The binder covered a patch of loops and one short helical stretch on an isochorismatase family protein from Brevundimonas sp. This surface mixed aromatic, aliphatic and proline side chains with exposed backbone and a few charged groups. All structures and binding outcomes described here came from computational prediction, not from experiment.

Target sequence: MTQTPLEIDTSRTALVLVDLQNFTVALPTRPHTGAEVLERAARLAEACRAVGILVILVRVESGAVGLKPLLDQPAQVWDLPPGAHDFPEVLGPKASDVVVTKYNWGGFFGTDLDIQLRRRGIDTLIVGGLVTGIGVDTTVRQAHERGYNQIVLSDGCAGFTAEEHAYCLATIFPRLARLRTTDAALSELSDR

Starting binder, a 64-residue minibinder: MTKEEMLQEIMKLFEKMAEKDPEGIKNFRQFLKWYGEYGNKEQIESLLKILKKNPSPNFFSDLI

The predicted pose of the binder on its target:
Amino acid sequence: MTQTPLEIDTSRTALVLVDLQNFTVALPTRPHTGAEVLERAARLAEACRAVGILVILVRVESGAVGLKPLLDQPAQVWDLPPGAHDFPEVLGPKASDVVVTKYNWGGFFGTDLDIQLRRRGIDTLIVGGLVTGIGVDTTVRQAHERGYNQIVLSDGCAGFTAEEHAYCLATIFPRLARLRTTDAALSELSDR
Amino acid sequence: MTKEEMLQEIMKLFEKMAEKDPEGIKNFRQFLKWYGEYGNKEQIESLLKILKKNPSPNFFSDLI
Repeated sequence: MTQTPLEIDTSRTALVLVDLQNFTVALPTRPHTGAEVLERAARLAEACRAVGILVILVRVESGAVGLKPLLDQPAQVWDLPPGAHDFPEVLGPKASDVVVTKYNWGGFFGTDLDIQLRRRGIDTLIVGGLVTGIGVDTTVRQAHERGYNQIVLSDGCAGFTAEEHAYCLATIFPRLARLRTTDAALSELSDR
Repeated sequence: MTKEEMLQEIMKLFEKMAEKDPEGIKNFRQFLKWYGEYGNKEQIESLLKILKKNPSPNFFSDLI
């Protein structure tokens, strides 16, 4: 895939970080650790804030009133440590950020994400977070269905397996978005 | 079992299930460290029960 300049319009672009919370960062993800994804996301969020790009932190309330399909396996009852659903302090939220709470896989379903973006004239999303094949993939597909231009951070997300992550990056995301590493996105912002 | 004994058993069980995945073992050790640092004895006992009921290296994937 040939990479053209991103040409980021800061007034029409938002950084959307999916589910970078204490419990998700702790999950044993691949190929990148939650700590690596968090570190990259925090650096990009600071750079975005500095140039006036809206930062949206999406959080999931796991075990809440989300969709409950009948499955062949009984659901497990998880009792997570205190503060599990909180954002790590290094990430935020900062005063300029928007926080979106979801109860399902995708950032747009049953949330105010689309309203927050549209009222600000946003048409372009930079997307990262955890995990690649669940919250990130669903959010990317939902954004595509809504007509957003997207930049997905190839090293700014990680999956439950390396195969899950690789499938999304090789097969799905190239059809829906431009792919960049976090450092490539940072370089484009510093060239402003 | 003490909290420490349960954490050791959880780690041993996961290492056996993921023996061909050294990166997975490394990442799970960090997850278990976090769980042990912030979780109480009852929460760790619950985690051990979940792992025993779903003896798979991906047992945690239904959390999300």

At the outset, binder helix 2 lay across target Ala26, Leu27, Pro28 and Pro81. Helix 3 followed the target loop from Gln76 to Leu80, and helix 4 reached target Phe23, Trp78 and Phe160. Each mutant was built on the current lead, the best design up to that point, and compared with it.

The p.Ser46Gly mutation in helix 3 was computed to be unfavorable. Binder Ser46 had only grazed target Val77 and Asp79, and glycine made no lasting contact. Glycine also tends to destabilize helices, which may have added to the cost.

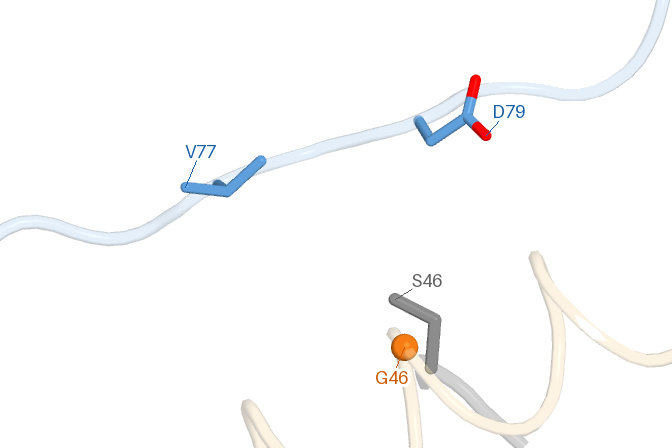
p.Ser46Gly beside target Val77 and Asp79, with the old side chain in gray, the new one in orange and target residues in blue. These views use one predicted model apiece and draw its polar contacts as dashes; only those that persist from model to model count as bonds in the text.

For p.Asn27Gln in helix 2, the computed result was unfavorable. Both amides rested on target Pro28 and hydrogen-bonded to the backbone of target Thr29, so the contacts did not explain the difference.

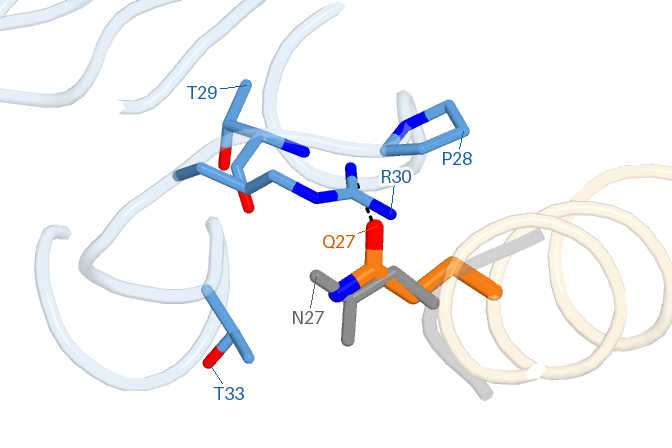
p.Asn27Gln with target Pro28, Thr29, Arg30 and Thr33.

In helix 4, p.Phe60Leu was computed to be strongly unfavorable. Binder Phe60 had touched target Leu27, Pro28, Trp78 and Phe160. Leucine kept all of these except Phe160, while nearby contacts shifted, with binder Phe31 leaving target Leu27 and meeting Trp78. The smaller side chain probably could not span this hydrophobic surface as the ring had.

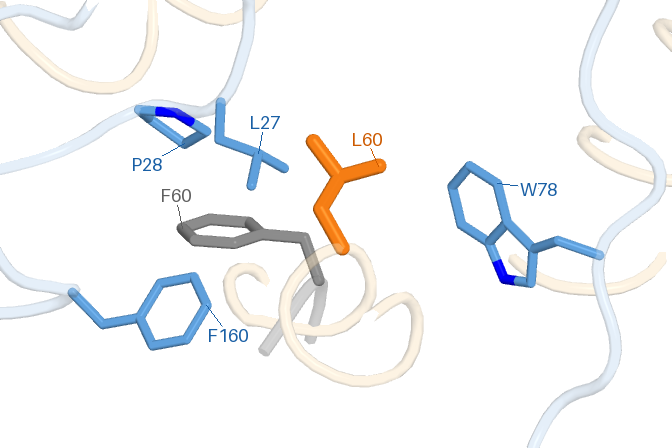
p.Phe60Leu with target Leu27, Pro28, Trp78 and Phe160.

A mutant combining p.Phe28Tyr and p.Phe31Trp in helix 2 with p.Gln43Ser and p.Ile50Val in helix 3 was computed to be unfavorable. Binder Tyr28 stayed on target Pro28, while Trp31 exchanged target Leu27 for Trp78 and Val50 exchanged target Trp78 for Pro74. Binder Ser43 touched target Val77 and Trp78 but lacked the glutamine's hydrogen bonds to Asp79 and the Leu80 backbone. Those lost bonds were a plausible cause, although no mutation was tested separately.

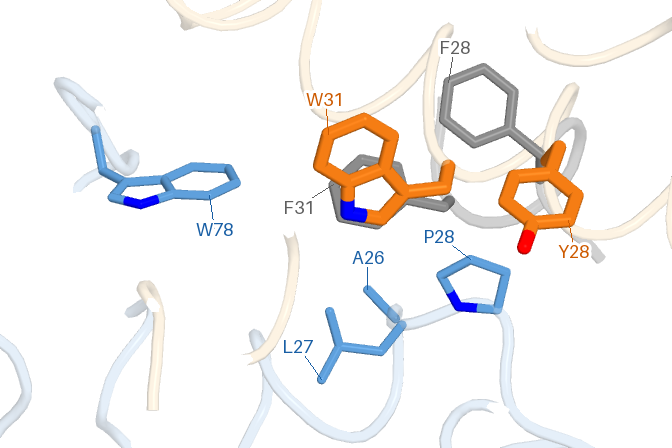
p.Phe31Trp and p.Phe28Tyr with target Ala26, Leu27, Pro28 and Trp78.

Together, p.Tyr35Phe, p.Tyr38Lys, p.Asp62Ser and p.Leu63Met gave an unfavorable computed outcome. In helix 2, Phe35 could not hydrogen-bond to the target Asp79 backbone, and Lys38 settled against target Pro81. In helix 4, Met63 kept the leucine's contacts and added target Leu27, but Ser62 lost the aspartate's hydrogen bonds to target Trp78 and the Gln76 backbone. The added packing may not have repaid the polar losses.

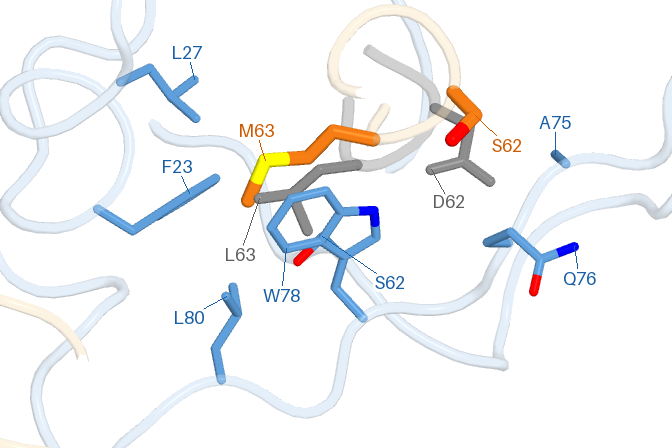
p.Leu63Met and p.Asp62Ser with target Phe23, Leu27, Gln76, Trp78 and Leu80.

The p.Ser46Asn mutation was computed to be favorable, and this mutant became the current lead. Where serine had hardly reached the target, asparagine hydrogen-bonded to the backbone of Val77 and Asp79 and lay against Trp78 and Asp79. An amide can both donate and accept hydrogen bonds, which likely suited this exposed backbone better than serine or glycine did. Elsewhere, binder Lys53 met target Gln76, and binder Asn27 lost its bond to target Thr29.

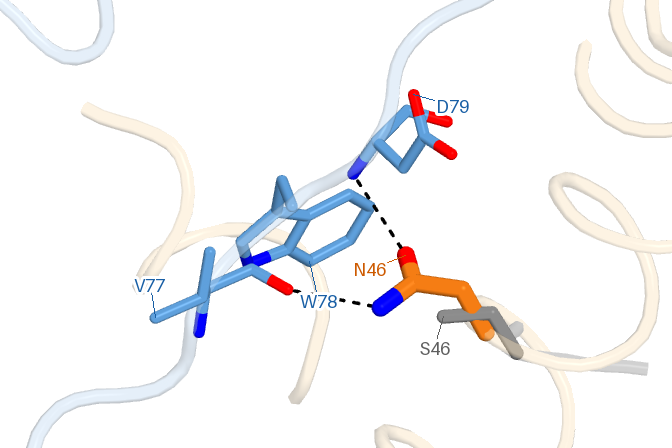
p.Ser46Asn with target Val77, Trp78 and Asp79.

The combination of p.Phe31Ile, p.Phe59Leu, p.Phe60Tyr and p.Ile64Met was computed to be strongly unfavorable. The original residues, in helix 2, helix 4 and the C-terminal tail, had covered target Ala26, Leu27, Pro28, Trp78, Ile134 and Phe160. The mutant could not be placed reliably on the target, so its contacts were unknown. Altering so much hydrophobic packing at once may have undone the fit.

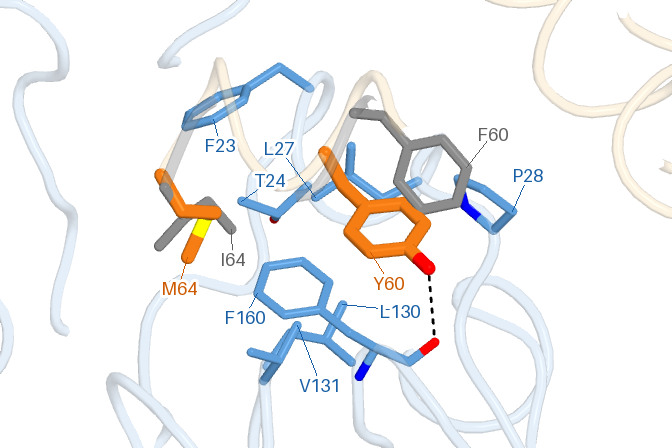
p.Ile64Met and p.Phe60Tyr near target Phe23, Leu27, Pro28, Val131 and Phe160.

In helix 3, p.Lys53Asn had a favorable computed effect and was carried into the current lead. Lysine had simply leaned on target Gln76, whereas asparagine formed a hydrogen bond with it. A short amide may have been a better partner for glutamine than a long, flexible, charged chain.

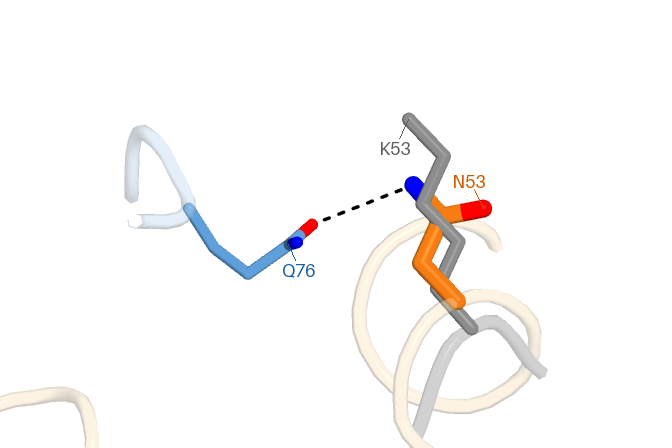
p.Lys53Asn with target Gln76.

The helix 2 mutation p.Phe28His was computed to be strongly unfavorable. Histidine sat against target Pro28, which the phenylalanine only brushed in the current lead. However, binder Tyr35 lost contact with target Leu80 and its bond to the Asp79 backbone, and binder Asp62 no longer packed on target Gln76. These remote changes suggested that Phe28 helped to position the binder's own helices, a job less suited to a polar ring.

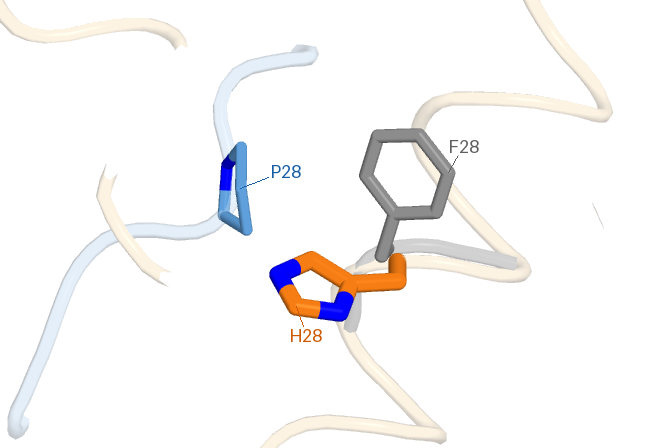
p.Phe28His with target Pro28.

A strongly unfavorable outcome was computed for p.Trp34Ile and p.Tyr35Trp in helix 2 combined with p.Leu47Phe and p.Ile50Asn in helix 3. Binder Trp34 had spanned target Phe23, Ala26, Pro81 and Ala84, Tyr35 had engaged the target from Asp79 to Pro81, and Leu47 and Ile50 had both touched target Trp78. No dependable binding geometry emerged for the mutant. The changes in size and polarity probably disrupted this packing, but their separate effects were unknown.

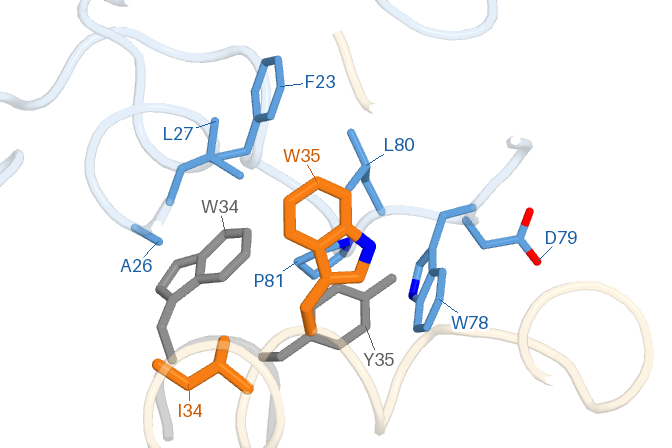
p.Tyr35Trp and p.Trp34Ile near target Phe23, Ala26, Trp78, Asp79, Leu80 and Pro81.

The mutant carrying p.Gly24Leu, p.Asn27Leu, p.Ser61Arg and p.Ile64Leu was computed to be favorable and became the current lead. In helix 2, Leu24 reached target Pro28, where glycine had only skimmed target Arg30. Binder Leu27 kept the asparagine's contact with Pro28 and added Arg30, which also gained a salt bridge from binder Glu23. In helix 4, Arg61 lay on target Phe160, as serine had. The terminal Leu64 retained target Leu27 and Phe160, traded Ile134 for Phe23 and Val131, and hydrogen-bonded through its backbone to target Trp105. Broader nonpolar coverage was a likely benefit, though this mutant alone could not apportion the credit.

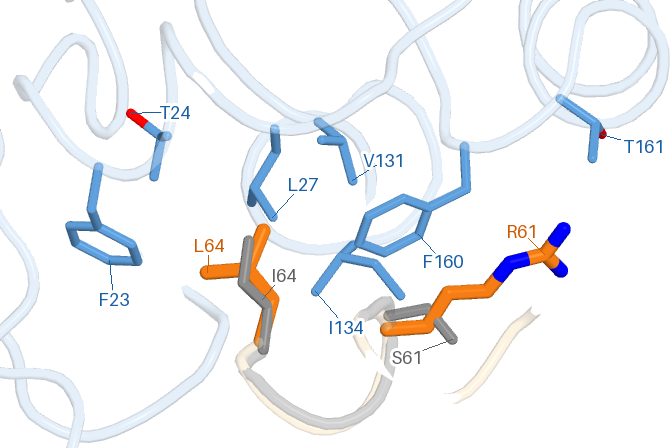
p.Ile64Leu and p.Ser61Arg with target Phe23, Leu27, Val131, Ile134 and Phe160.

The helix 2 mutation p.Gln30Glu was computed to be about neutral and was not kept. Neither side chain made a persistent contact with the target, which probably left the new charge with little to influence.

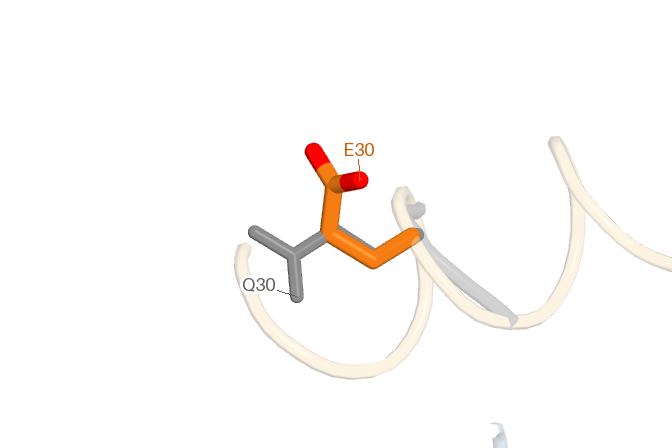
p.Gln30Glu, with no target residue close enough to be drawn.

For p.Tyr38Trp, the computed effect was strongly unfavorable. Both rings made only glancing contact with target Pro81 and Pro82. Farther along helix 2, binder Leu27 gained target Thr33, but Glu23 lost its salt bridge to target Arg30 and Leu24 came off target Pro28. The bulkier ring may have shifted the helix, although the local contacts did not show how.

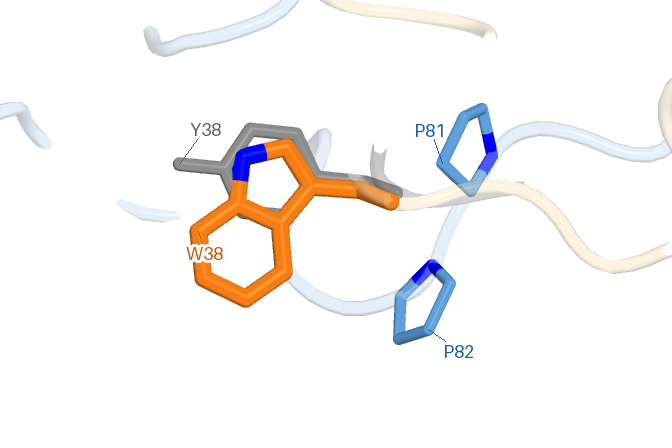
p.Tyr38Trp with target Pro81 and Pro82.

On its own, p.Tyr35Phe was computed to be roughly neutral, and the current lead kept tyrosine. Phenylalanine gave up target Leu80 and the bond to the Asp79 backbone but stayed on Pro81, where binder Tyr38 now joined it. The hydroxyl thus seemed dispensable. The earlier combination containing this mutation may have suffered from its other changes, though it was built on a different lead.

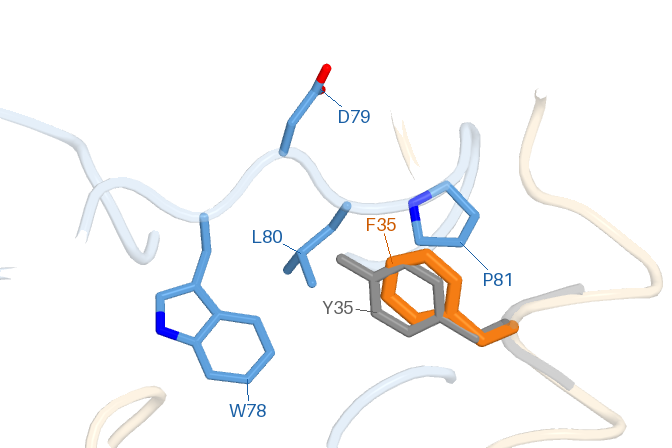
p.Tyr35Phe with target Trp78, Asp79, Leu80 and Pro81.

The reversion p.Arg61Ser was computed to be unfavorable. Serine still touched target Phe160, but binder Leu24 and Phe31 both lost target Pro28, and Leu64 lost target Leu27. This isolated a contribution from arginine, whose long chain and flat, charged tip may have covered the aromatic ring better and steadied the binder.

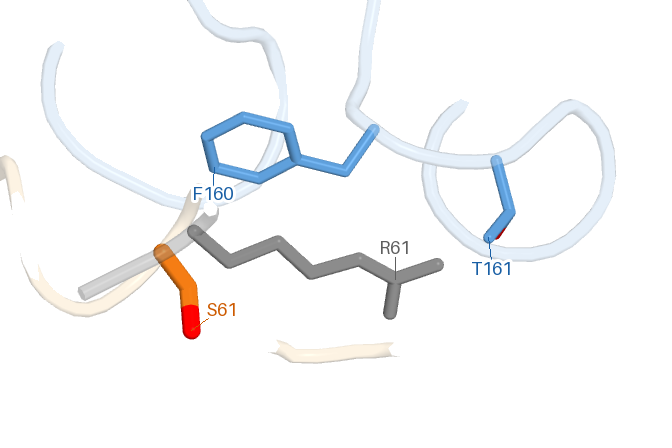
p.Arg61Ser with target Phe160 and Thr161.

The best design overall carried p.Gly24Leu, p.Asn27Leu, p.Ser46Asn, p.Lys53Asn, p.Ser61Arg and p.Ile64Leu. It was computed to be far more favorable than the starting binder, and its interface was predicted with confidence, although the bond from binder Asn53 to target Gln76 was not among its final contacts.

Final binder sequence: MTKEEMLQEIMKLFEKMAEKDPELIKLFRQFLKWYGEYGNKEQIENLLKILKNNPSPNFFRDLL

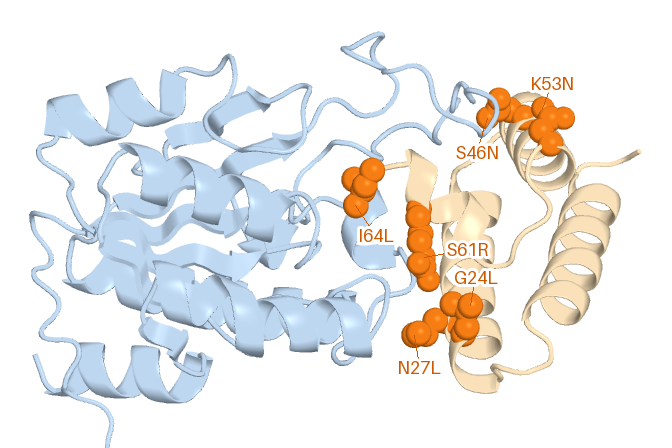
The final complex, with the target in pale blue, the binder in pale orange and side chains that differ from the start as orange spheres.

The predictions favored broad hydrophobic coverage of target Phe23, Leu27, Pro28, Trp78, Pro81 and Phe160. On the binder, single mutations supported phenylalanine at 60 and arginine at 61, with either tyrosine or phenylalanine tolerated at 35. Binder Phe31, Trp34, Leu47, Ile50, Phe59 and the leucines at 24, 27, 63 and 64 completed the packing, but were examined only in combinations.

Polar side chains were favored along the target loop from Gln76 to Leu80, most clearly asparagine at binder positions 46 and 53. Binder Gln43 and Asp62 also hydrogen-bonded to that loop, while Asp21 and Glu23 paired with target Arg30. The predictions argued against leucine at binder position 60, glycine at 46, glutamine at 27 and a return to serine at 61. They also disfavored histidine at 28 and tryptophan at 38, where the original residues mattered despite scant contact with the target.